Interviewer: The binder, an antibody Fv, covers a helix and the adjoining loop and strand of a helix-turn-helix type 11 domain-containing protein from Lachnospiraceae.

The target is: MDTAHRRMEIISILSVKRHITSRELAWELGVTMCTIHHDIFVLSFDYPIYTKPGCCGGVFITENYKPYTTCITSFLHYNK

The starting design is: VH: QVQLVQSGAEVKKPGSSVKVSCKASGGSLDLRYLSWVRQAPGQGLEWMGSIKLRIGYINYAQKFQGRVTITADESTSTAYMELSSLRSEDTAVYYCARWSDDSLAHWGQGTLVTVSS VL: DIQMTQSPSSVSASVGDRVTITCRASQGIVFFLNWYQQKPGKAPKLLIYAAYFLQSGVPSRFSGSGSGTDFTLTISSLQPEDFATYYCQQVQRGGTFGQGTKVEIK

Structure prediction before any mutation:
């Protein structure tokens, strides 16, 4: 599975589960946790992904993000 | 090689505003994630705000909320930072910094803004 | 905002020394942390991104490690060109910097 496909699969998993650990992602995708961390870091440029430490932690994607467009200059509306 | 070129140095009076531009040049450019960071003389780096253009997300440091406005124009590959109600402690070098998945972090050359009466 | 506490504020060291700089986040950021080098009169330069990854063109004597809230930049054998100020930056929410660590020649 190439890098682009793997990163799209991560987004697909997060869109369904909302939350998953880096360890589970590494297991499901057959890669190291370091590879998953690199992927999540890069994906965070384009998707509302965040992480939390601890036993209830992991990788999250927010449901509250409403993409009004990727082609429009962003203004103040979102950051209020 | 991708370069970020910022507008030139400015001298401003207290109470006025400054708008610094940051233009990507030297190739096809992606302003997906861009930050504005300043550094007062002899001081450390201070984050002012960031923009993630693809998801329409702007985040301002709490200290600058209400005084700073970050905008971007994808058609000209140019980002802007406007800081209002200037005071002497806003004297600093202002940097833009960009992230992308193909070239990681790039910093502009910096723009000196001097606020003096 | 997530606060970043960096220590020490300065290090006096000799060429060949091992230098360790630490950074603590006020809340967990897991791996959303970058390290930068800045020389006088220059823009900062990225060394380490996502806590662990060496930026292309950065010498292998630089390494990053850490977990949760505690992160470390290590220079395994200090070289003359490494005398600079080093900053950590969290990028999980916004982009707050540590106060910086100046590495000086002894």
């Amino acid at each position: 599975m190439d890098t682009a496909h793997r990163r799209m699969e991560i987004i697909s998993i997060l869109s369904v589960k909302r939350h998953i650990t880096s360890r589970e992602l590494a297991w499901e995708l057959g890669v190291t946790m370091c590879t998953i961390h690199h992927d999540i870091f890069v994906l965070s440029f384009d998707y509302p992904i965040y992480t939390k430490p601890g036993c209830c932690g992991g990788v999250f994607i927010t449901e509250n993000y409403k993409p009004y467009t990727t082609c429009i200059t962003s203004f103040l509306h979102y950051n209020k | 090689q991708v370069q970020l070129v910022q507008s030139g140095a400015e001298v401003k009076k207290p109470g006025s505003s400054v708008k610094v531009s940051c233009k990507a040049s030297g190739g096809s450019l992606d302003l997906r994630y861009l930050s504005w960071v300043r550094q007062a003389p002899g001081q450390g780096l201070e984050w002012m705000g960031s923009i993630k253009l693809r998801i329409g997300y702007i985040n301002y440091a709490q200290k600058f909320q209400g005084r700073v406005t970050i905008t971007a124009d994808e058609s000209t590959s140019t980002a802007y930072m406007e800081l209002s109600s200037l005071r002497s402690e806003d004297t600093a070098v202002y940097y833009c910094a960009r992230w992308s998945d193909d070239s990681l972090a790039h910093w502009g050359q910096g723009t000196l803004v001097t606020v003096s009466s | 905002d997530i606060q970043m506490t960096q220590s020490p504020s300065s290090v006096s060291a000799s060429v060949g020394d091992r230098v360790t700089i630490t950074c603590r986040a006020s809340q967990g950021i897991v791996f959303f942390l970058n390290w930068y080098q800045q020389k006088p009169g220059k823009a900062p330069k990225l060394l380490i991104y996502a806590a662990y990854f060496l930026q292309s063109g950065v010498p292998s004597r630089f390494s990053g490690s850490g977990s949760g809230t505690d992160f470390t930049l290590t220079i395994s054998s200090l070289q003359p060109e490494d005398f600079a100020t080093y900053y950590c930056q969290q990028v999980q929410r916004g982009g707050t910097f540590g106060q910086g660590t100046k590495v000086e020649i002894k």

Designer: All structures and binding effects here are predictions, not experimental findings. Numbering runs sequentially along each chain, and each round is compared with the template, the best design so far.

Interviewer: Round one is heavy R32→G + Y33→L. The arginine forms a salt bridge with target D46, and the tyrosine rests against target F45. Do these swaps reduce binding?

Designer: No, predicted binding increases, and this becomes the template. The glycine backbone hydrogen-bonds to target D46, and leucine keeps the contact with target F45. Smaller residues may let the loop settle better as the binder shifts, though neither swap can be credited alone.

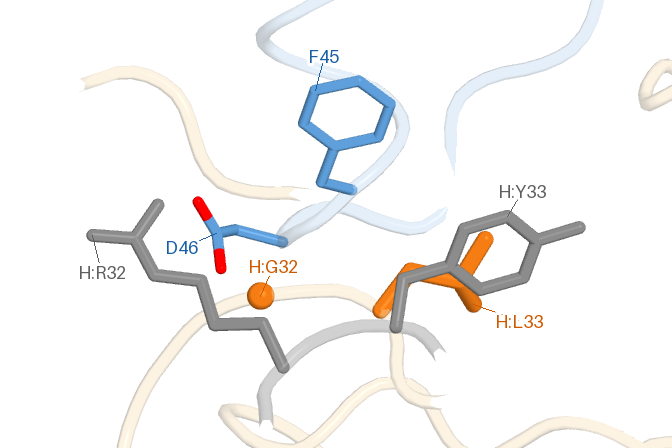
Heavy R32→G + Y33→L beside target F45 and D46, with old side chains gray, new ones orange and target residues blue. Throughout, dashed lines are the polar contacts of just the one model drawn; a bond that most other predictions lack is treated as absent in the text.

Interviewer: Heavy D101 touches target V42, and light A50 touches target F41. If the template acquires heavy D101→E + light A50→L, which way does binding move?

Designer: Downward, most likely, so the template stays. Glutamate gains a salt bridge to target R7 and leucine reaches target H38, but the first light loop loses contacts. The bulkier leucine may push the light chain out of place.

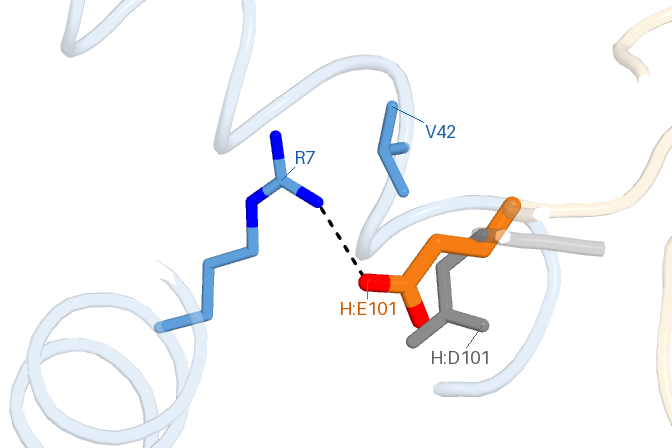
Heavy D101→E with target R7 and V42.

Interviewer: Heavy I55 now meets target P48, while light V30 lies against target T51, K52 and P53. Is heavy I55→T + light V30→F likely to hurt?

Designer: Yes, it likely hurts, and both are dropped. Phenylalanine finds no new partners, threonine only grazes target D46, and light F32 leaves target S44. Losing the nonpolar contact with the proline may contribute.

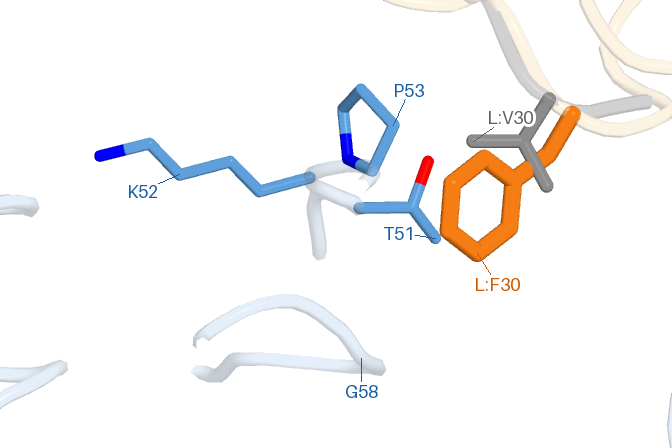
Light V30→F with target T51, K52 and P53.

Interviewer: Next is light V30→D + F32→W. The valine lies along that same stretch, and the phenylalanine touches target I40, F41, S44 and T51. Does this reduce binding?

Designer: No, modelled binding rises, and both swaps join the template. Tryptophan keeps those contacts and hydrogen-bonds to target T51, while aspartate trades valine's packing for its own hydrogen bond to that threonine. Polar partners plausibly suit this strand, though the two effects aren't separated.

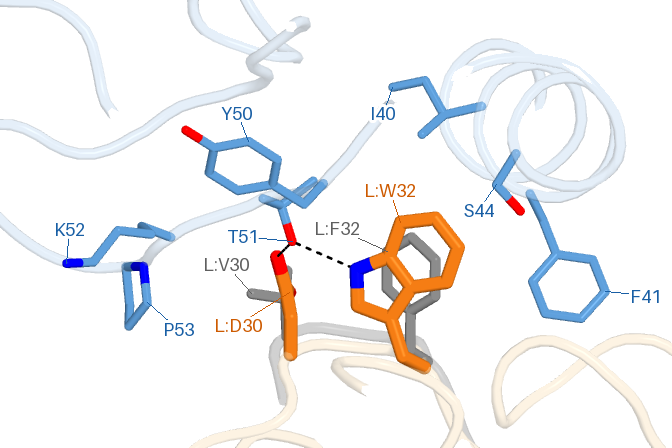
Light V30→D + F32→W with target I40, F41, S44 and T51.

Interviewer: Suppose the template acquires heavy L34→V + heavy S100→T + light Y52→K + light Q92→Y. The leucine and tyrosine have no stable contact, the serine grazes target F45, and the glutamine hydrogen-bonds to the backbone of target T51. Where does binding go?

Designer: Upward, most likely, and all four carry forward. Light K52 now touches target C34, light Y92 keeps the backbone bond, and the heavy swaps add no contacts of their own. In the shifted pose, heavy D101 meets target V42 but nears the like charge of target D46. The added packing may help, but no swap is isolated.

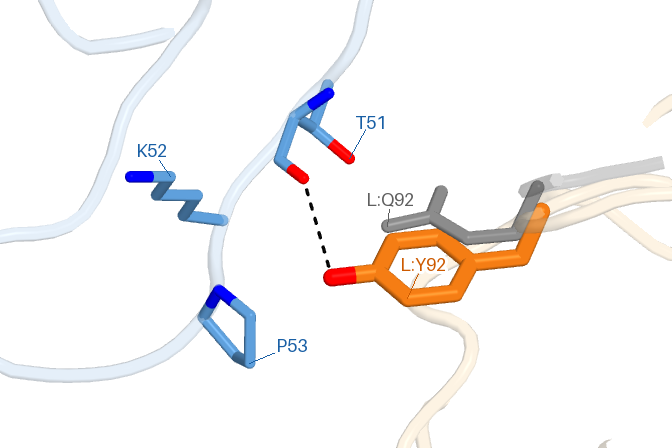
Light Q92→Y with target T51, K52 and P53.

Interviewer: Heavy S28→N + G56→D changes two residues with no lasting target contact. Is that likely to harm the interaction?

Designer: No, it probably stays the same, and so does the template. Neither new residue engages the target, which may be why.

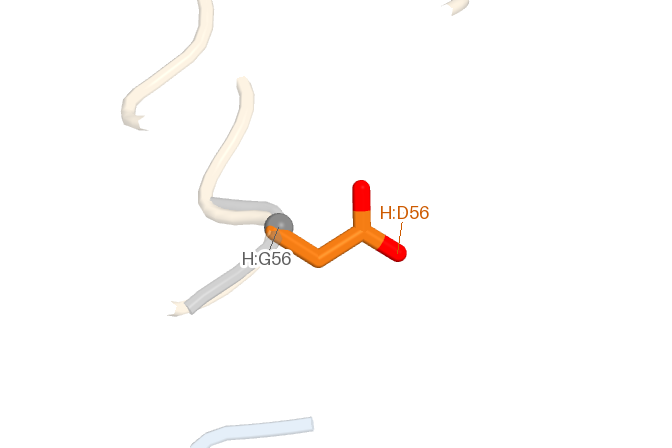
Heavy G56→D, with the old binder laid onto the new pose and no target residue close enough to draw.

Interviewer: Heavy D101 sits on target V42, near target D46, and heavy S103 has no steady partner. Does heavy D101→E + S103→D reduce binding?

Designer: No, predicted binding holds, and the template is unchanged. The longer glutamate again forms a salt bridge with target R7. However, it remains near target D46, and heavy R54 loses its bond to that residue's backbone, so gains and losses may cancel.

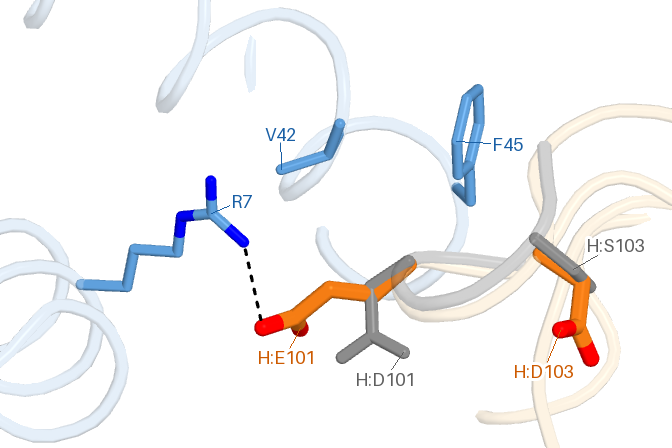
Heavy D101→E + S103→D with target R7, V42 and F45.

Interviewer: Take heavy L33→D + light D30→S + light F31→L + light R93→T. The leucine touches target F45, the aspartate bonds to target T51, the phenylalanine covers target H37, I40 and T51, and the arginine has no stable contact. Which way would binding move?

Designer: Sharply downward, most likely, so none is kept. Light L31 retains only target H37, light S30 loses the hydrogen bond, and heavy D33 puts a charge against target F45. The second heavy loop also loses bonds to the target backbone. Thinner packing and the cost of stripping water from a carboxylate could both contribute.

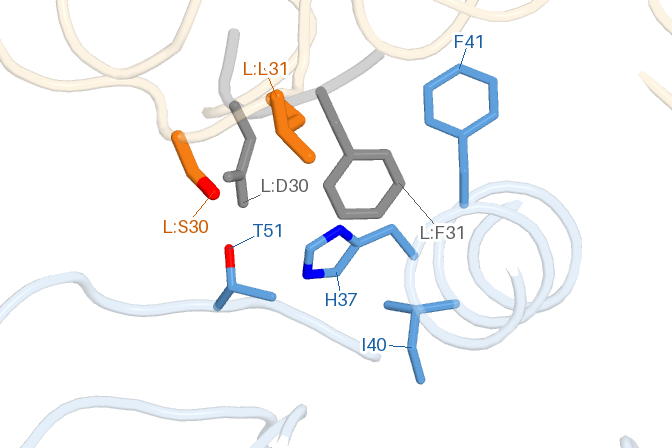
Light D30→S + F31→L with target H37, I40, F41 and T51.

Interviewer: Heavy G32 bonds through its backbone to target D46, and light N34 touches target F41. Is heavy G32→D + light N34→L likely to hurt?

Designer: Yes, it likely hurts a great deal, and the template stands. The backbone bond disappears, leaving aspartate skimming target F45 and D46. Leucine still meets target F41, but light V91 no longer does. Repulsion between the acids is a plausible cause, as is crowding by the leucine.

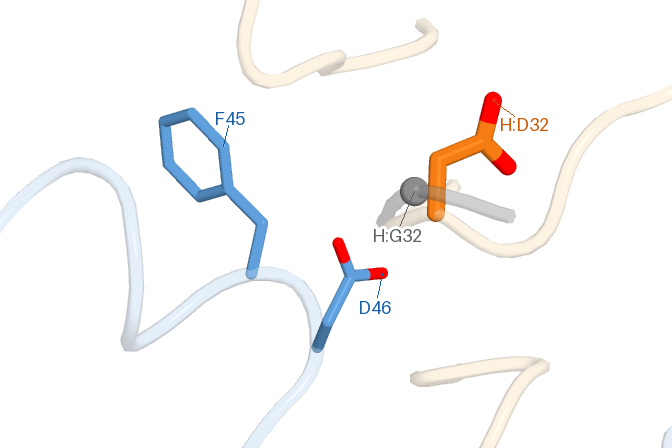
Heavy G32→D with target F45 and D46, the old binder laid onto the new pose.

Interviewer: Heavy I55 rests on target P48, and light G95 makes no regular contact. Does heavy I55→L + light G95→F reduce binding?

Designer: Yes, computed binding falls, so both are discarded. Leucine keeps target P48 and adds target Y47, while phenylalanine finds no partner on the target. The contacts don't explain the loss.

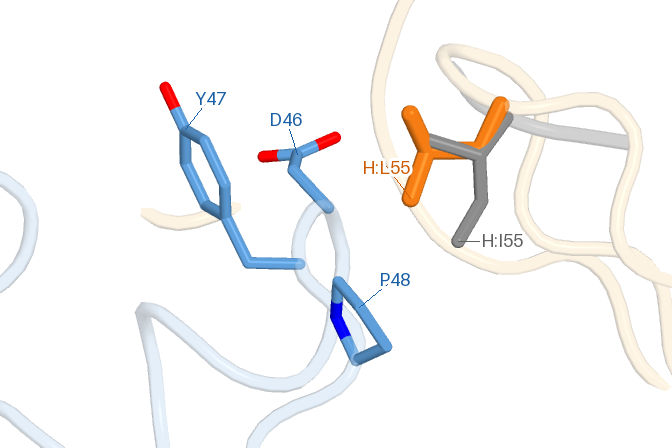
Heavy I55→L with target D46, Y47 and P48.

Interviewer: What if the template acquires heavy I55→L + A105→G? The isoleucine touches target P48, and the alanine has no steady contact. Where does binding move?

Designer: Probably nowhere, and the template stays. Leucine touches target P48 and Y65, and glycine makes no contact. Leucine seems tolerated, which points toward light G95→F as the previous round's problem, perhaps through altered loop shape.

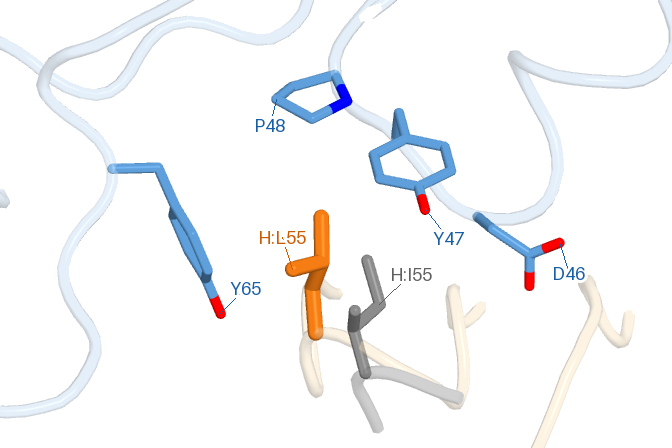
Heavy I55→L with target D46, Y47, P48 and Y65.

Interviewer: Heavy I55→L + L104→I changes residues touching target P48 and F45, respectively. Is that likely to weaken the interaction?

Designer: No, it probably stays level, and neither is adopted. Heavy L55 only brushes target D46 and P48, and heavy I104 brushes target V42 and F45. Similar nonpolar side chains appear acceptable here despite looser contact.

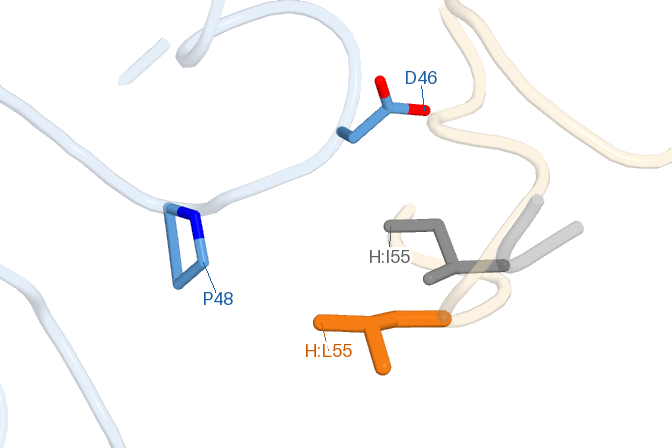
Heavy I55→L with target D46 and P48.

Interviewer: Consider heavy L33→Y + heavy L104→I + light K52→S + light Y92→K. Both leucines touch target F45, the lysine touches target C34, and the tyrosine bonds to the backbone of target T51. Does this reduce binding?

Designer: Yes, predicted binding drops, and the template remains. Heavy Y33 still meets target F45, while heavy I104 only skims it. Light S52 loses target C34, and light K92 loses the backbone bond. Those losses may matter, but restoring the heavy tyrosine also partly undoes round one, so the blame is uncertain.

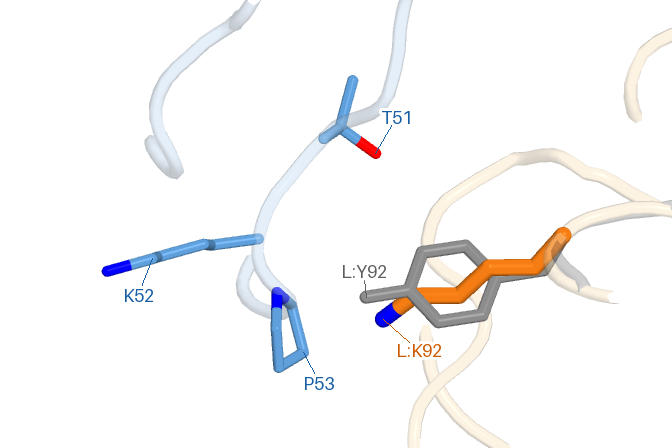
Light Y92→K with target T51, K52 and P53, the old binder laid onto the new pose.

Interviewer: Heavy R54 lies against target D46 and Y47, bonding to the former's backbone, and heavy I55 touches target P48. With heavy R54→K + I55→L, which direction does binding take?

Designer: It probably stays flat, so the template holds. Lysine keeps the packing without the hydrogen bond, and leucine lightly touches target D46, P48, Y65 and P67. A long, positive side chain may be enough beside that acid.

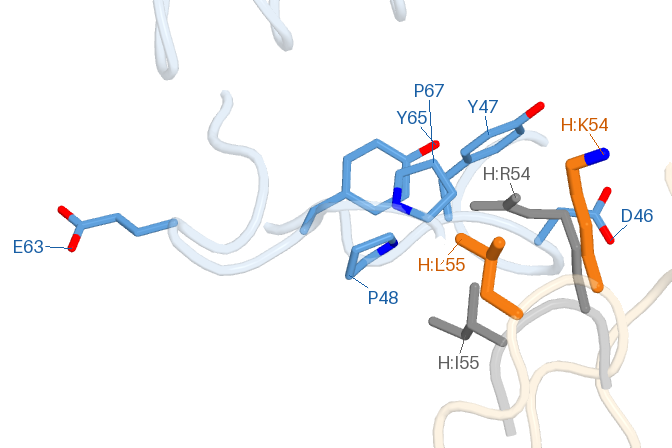
Heavy R54→K + I55→L with target D46, Y47, P48, Y65 and P67.

Interviewer: Heavy W99 spans target F41 and F45, and light Y92 bonds to the backbone of target T51. Is heavy W99→F + light Y92→H likely to hurt?

Designer: No, the interaction is expected to stay about the same, and the template is retained. Phenylalanine keeps only target F45, and histidine just grazes target T51. A smaller ring may suffice, and that backbone bond seems dispensable.

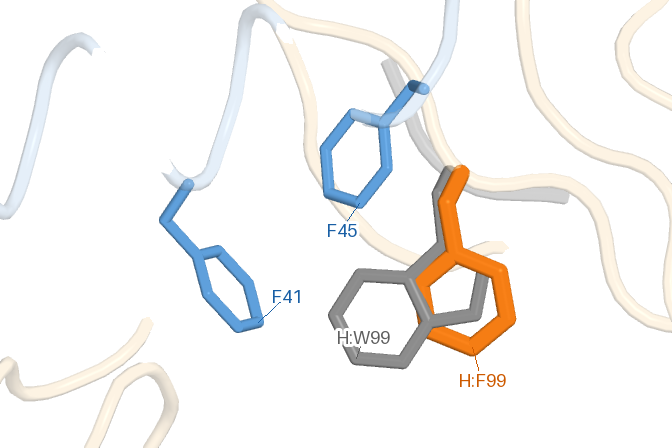
Heavy W99→F with target F41 and F45.

Interviewer: Which design comes out best overall?

Designer: The template from round five, predicted to bind far better than the start, with a confidently modelled interface. It carries heavy R32→G + Y33→L + L34→V + S100→T and light V30→D + F32→W + Y52→K + Q92→Y.

Its sequence is: VH: QVQLVQSGAEVKKPGSSVKVSCKASGGSLDLGLVSWVRQAPGQGLEWMGSIKLRIGYINYAQKFQGRVTITADESTSTAYMELSSLRSEDTAVYYCARWTDDSLAHWGQGTLVTVSS VL: DIQMTQSPSSVSASVGDRVTITCRASQGIDFWLNWYQQKPGKAPKLLIYAAKFLQSGVPSRFSGSGSGTDFTLTISSLQPEDFATYYCQQVYRGGTFGQGTKVEIK

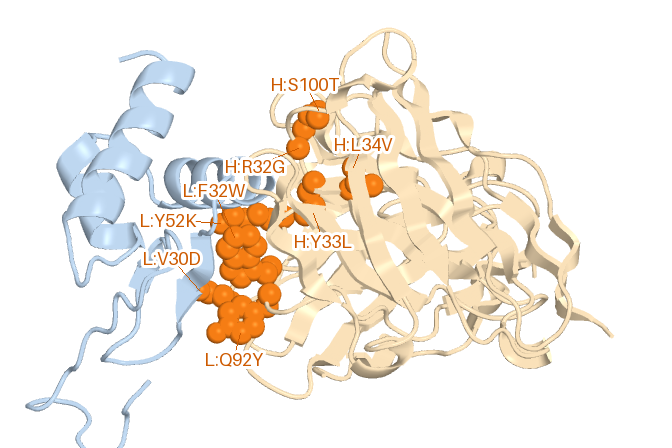
The whole final complex, with the target pale blue, the binder pale orange and side chains that differ from the start as orange spheres.

Interviewer: What does this target want from a binder?

Designer: The predictions favor nonpolar cover for target F41 and F45, supplied by heavy L33, W99 and L104 and light W32, A50 and V91. Aromatic light F31, Y49 and F53 extend that cover along the helix, with light K52 beside target C34. They also favor hydrogen-bond partners for target T51, notably light D30 and W32. Around target D46, they favor glycine at heavy 32 and long, positive side chains at heavy 52 and 54.

Conservative swaps at heavy 54, 55, 99 and 104 look tolerated, while a salt bridge to target R7 brings no evident gain. Because the swaps come in groups, the warnings are inferences: the predictions lean against acids at heavy 32 or 33, threonine at heavy 55, leucine at light 31 or 34, and added bulk at light 50 or 95.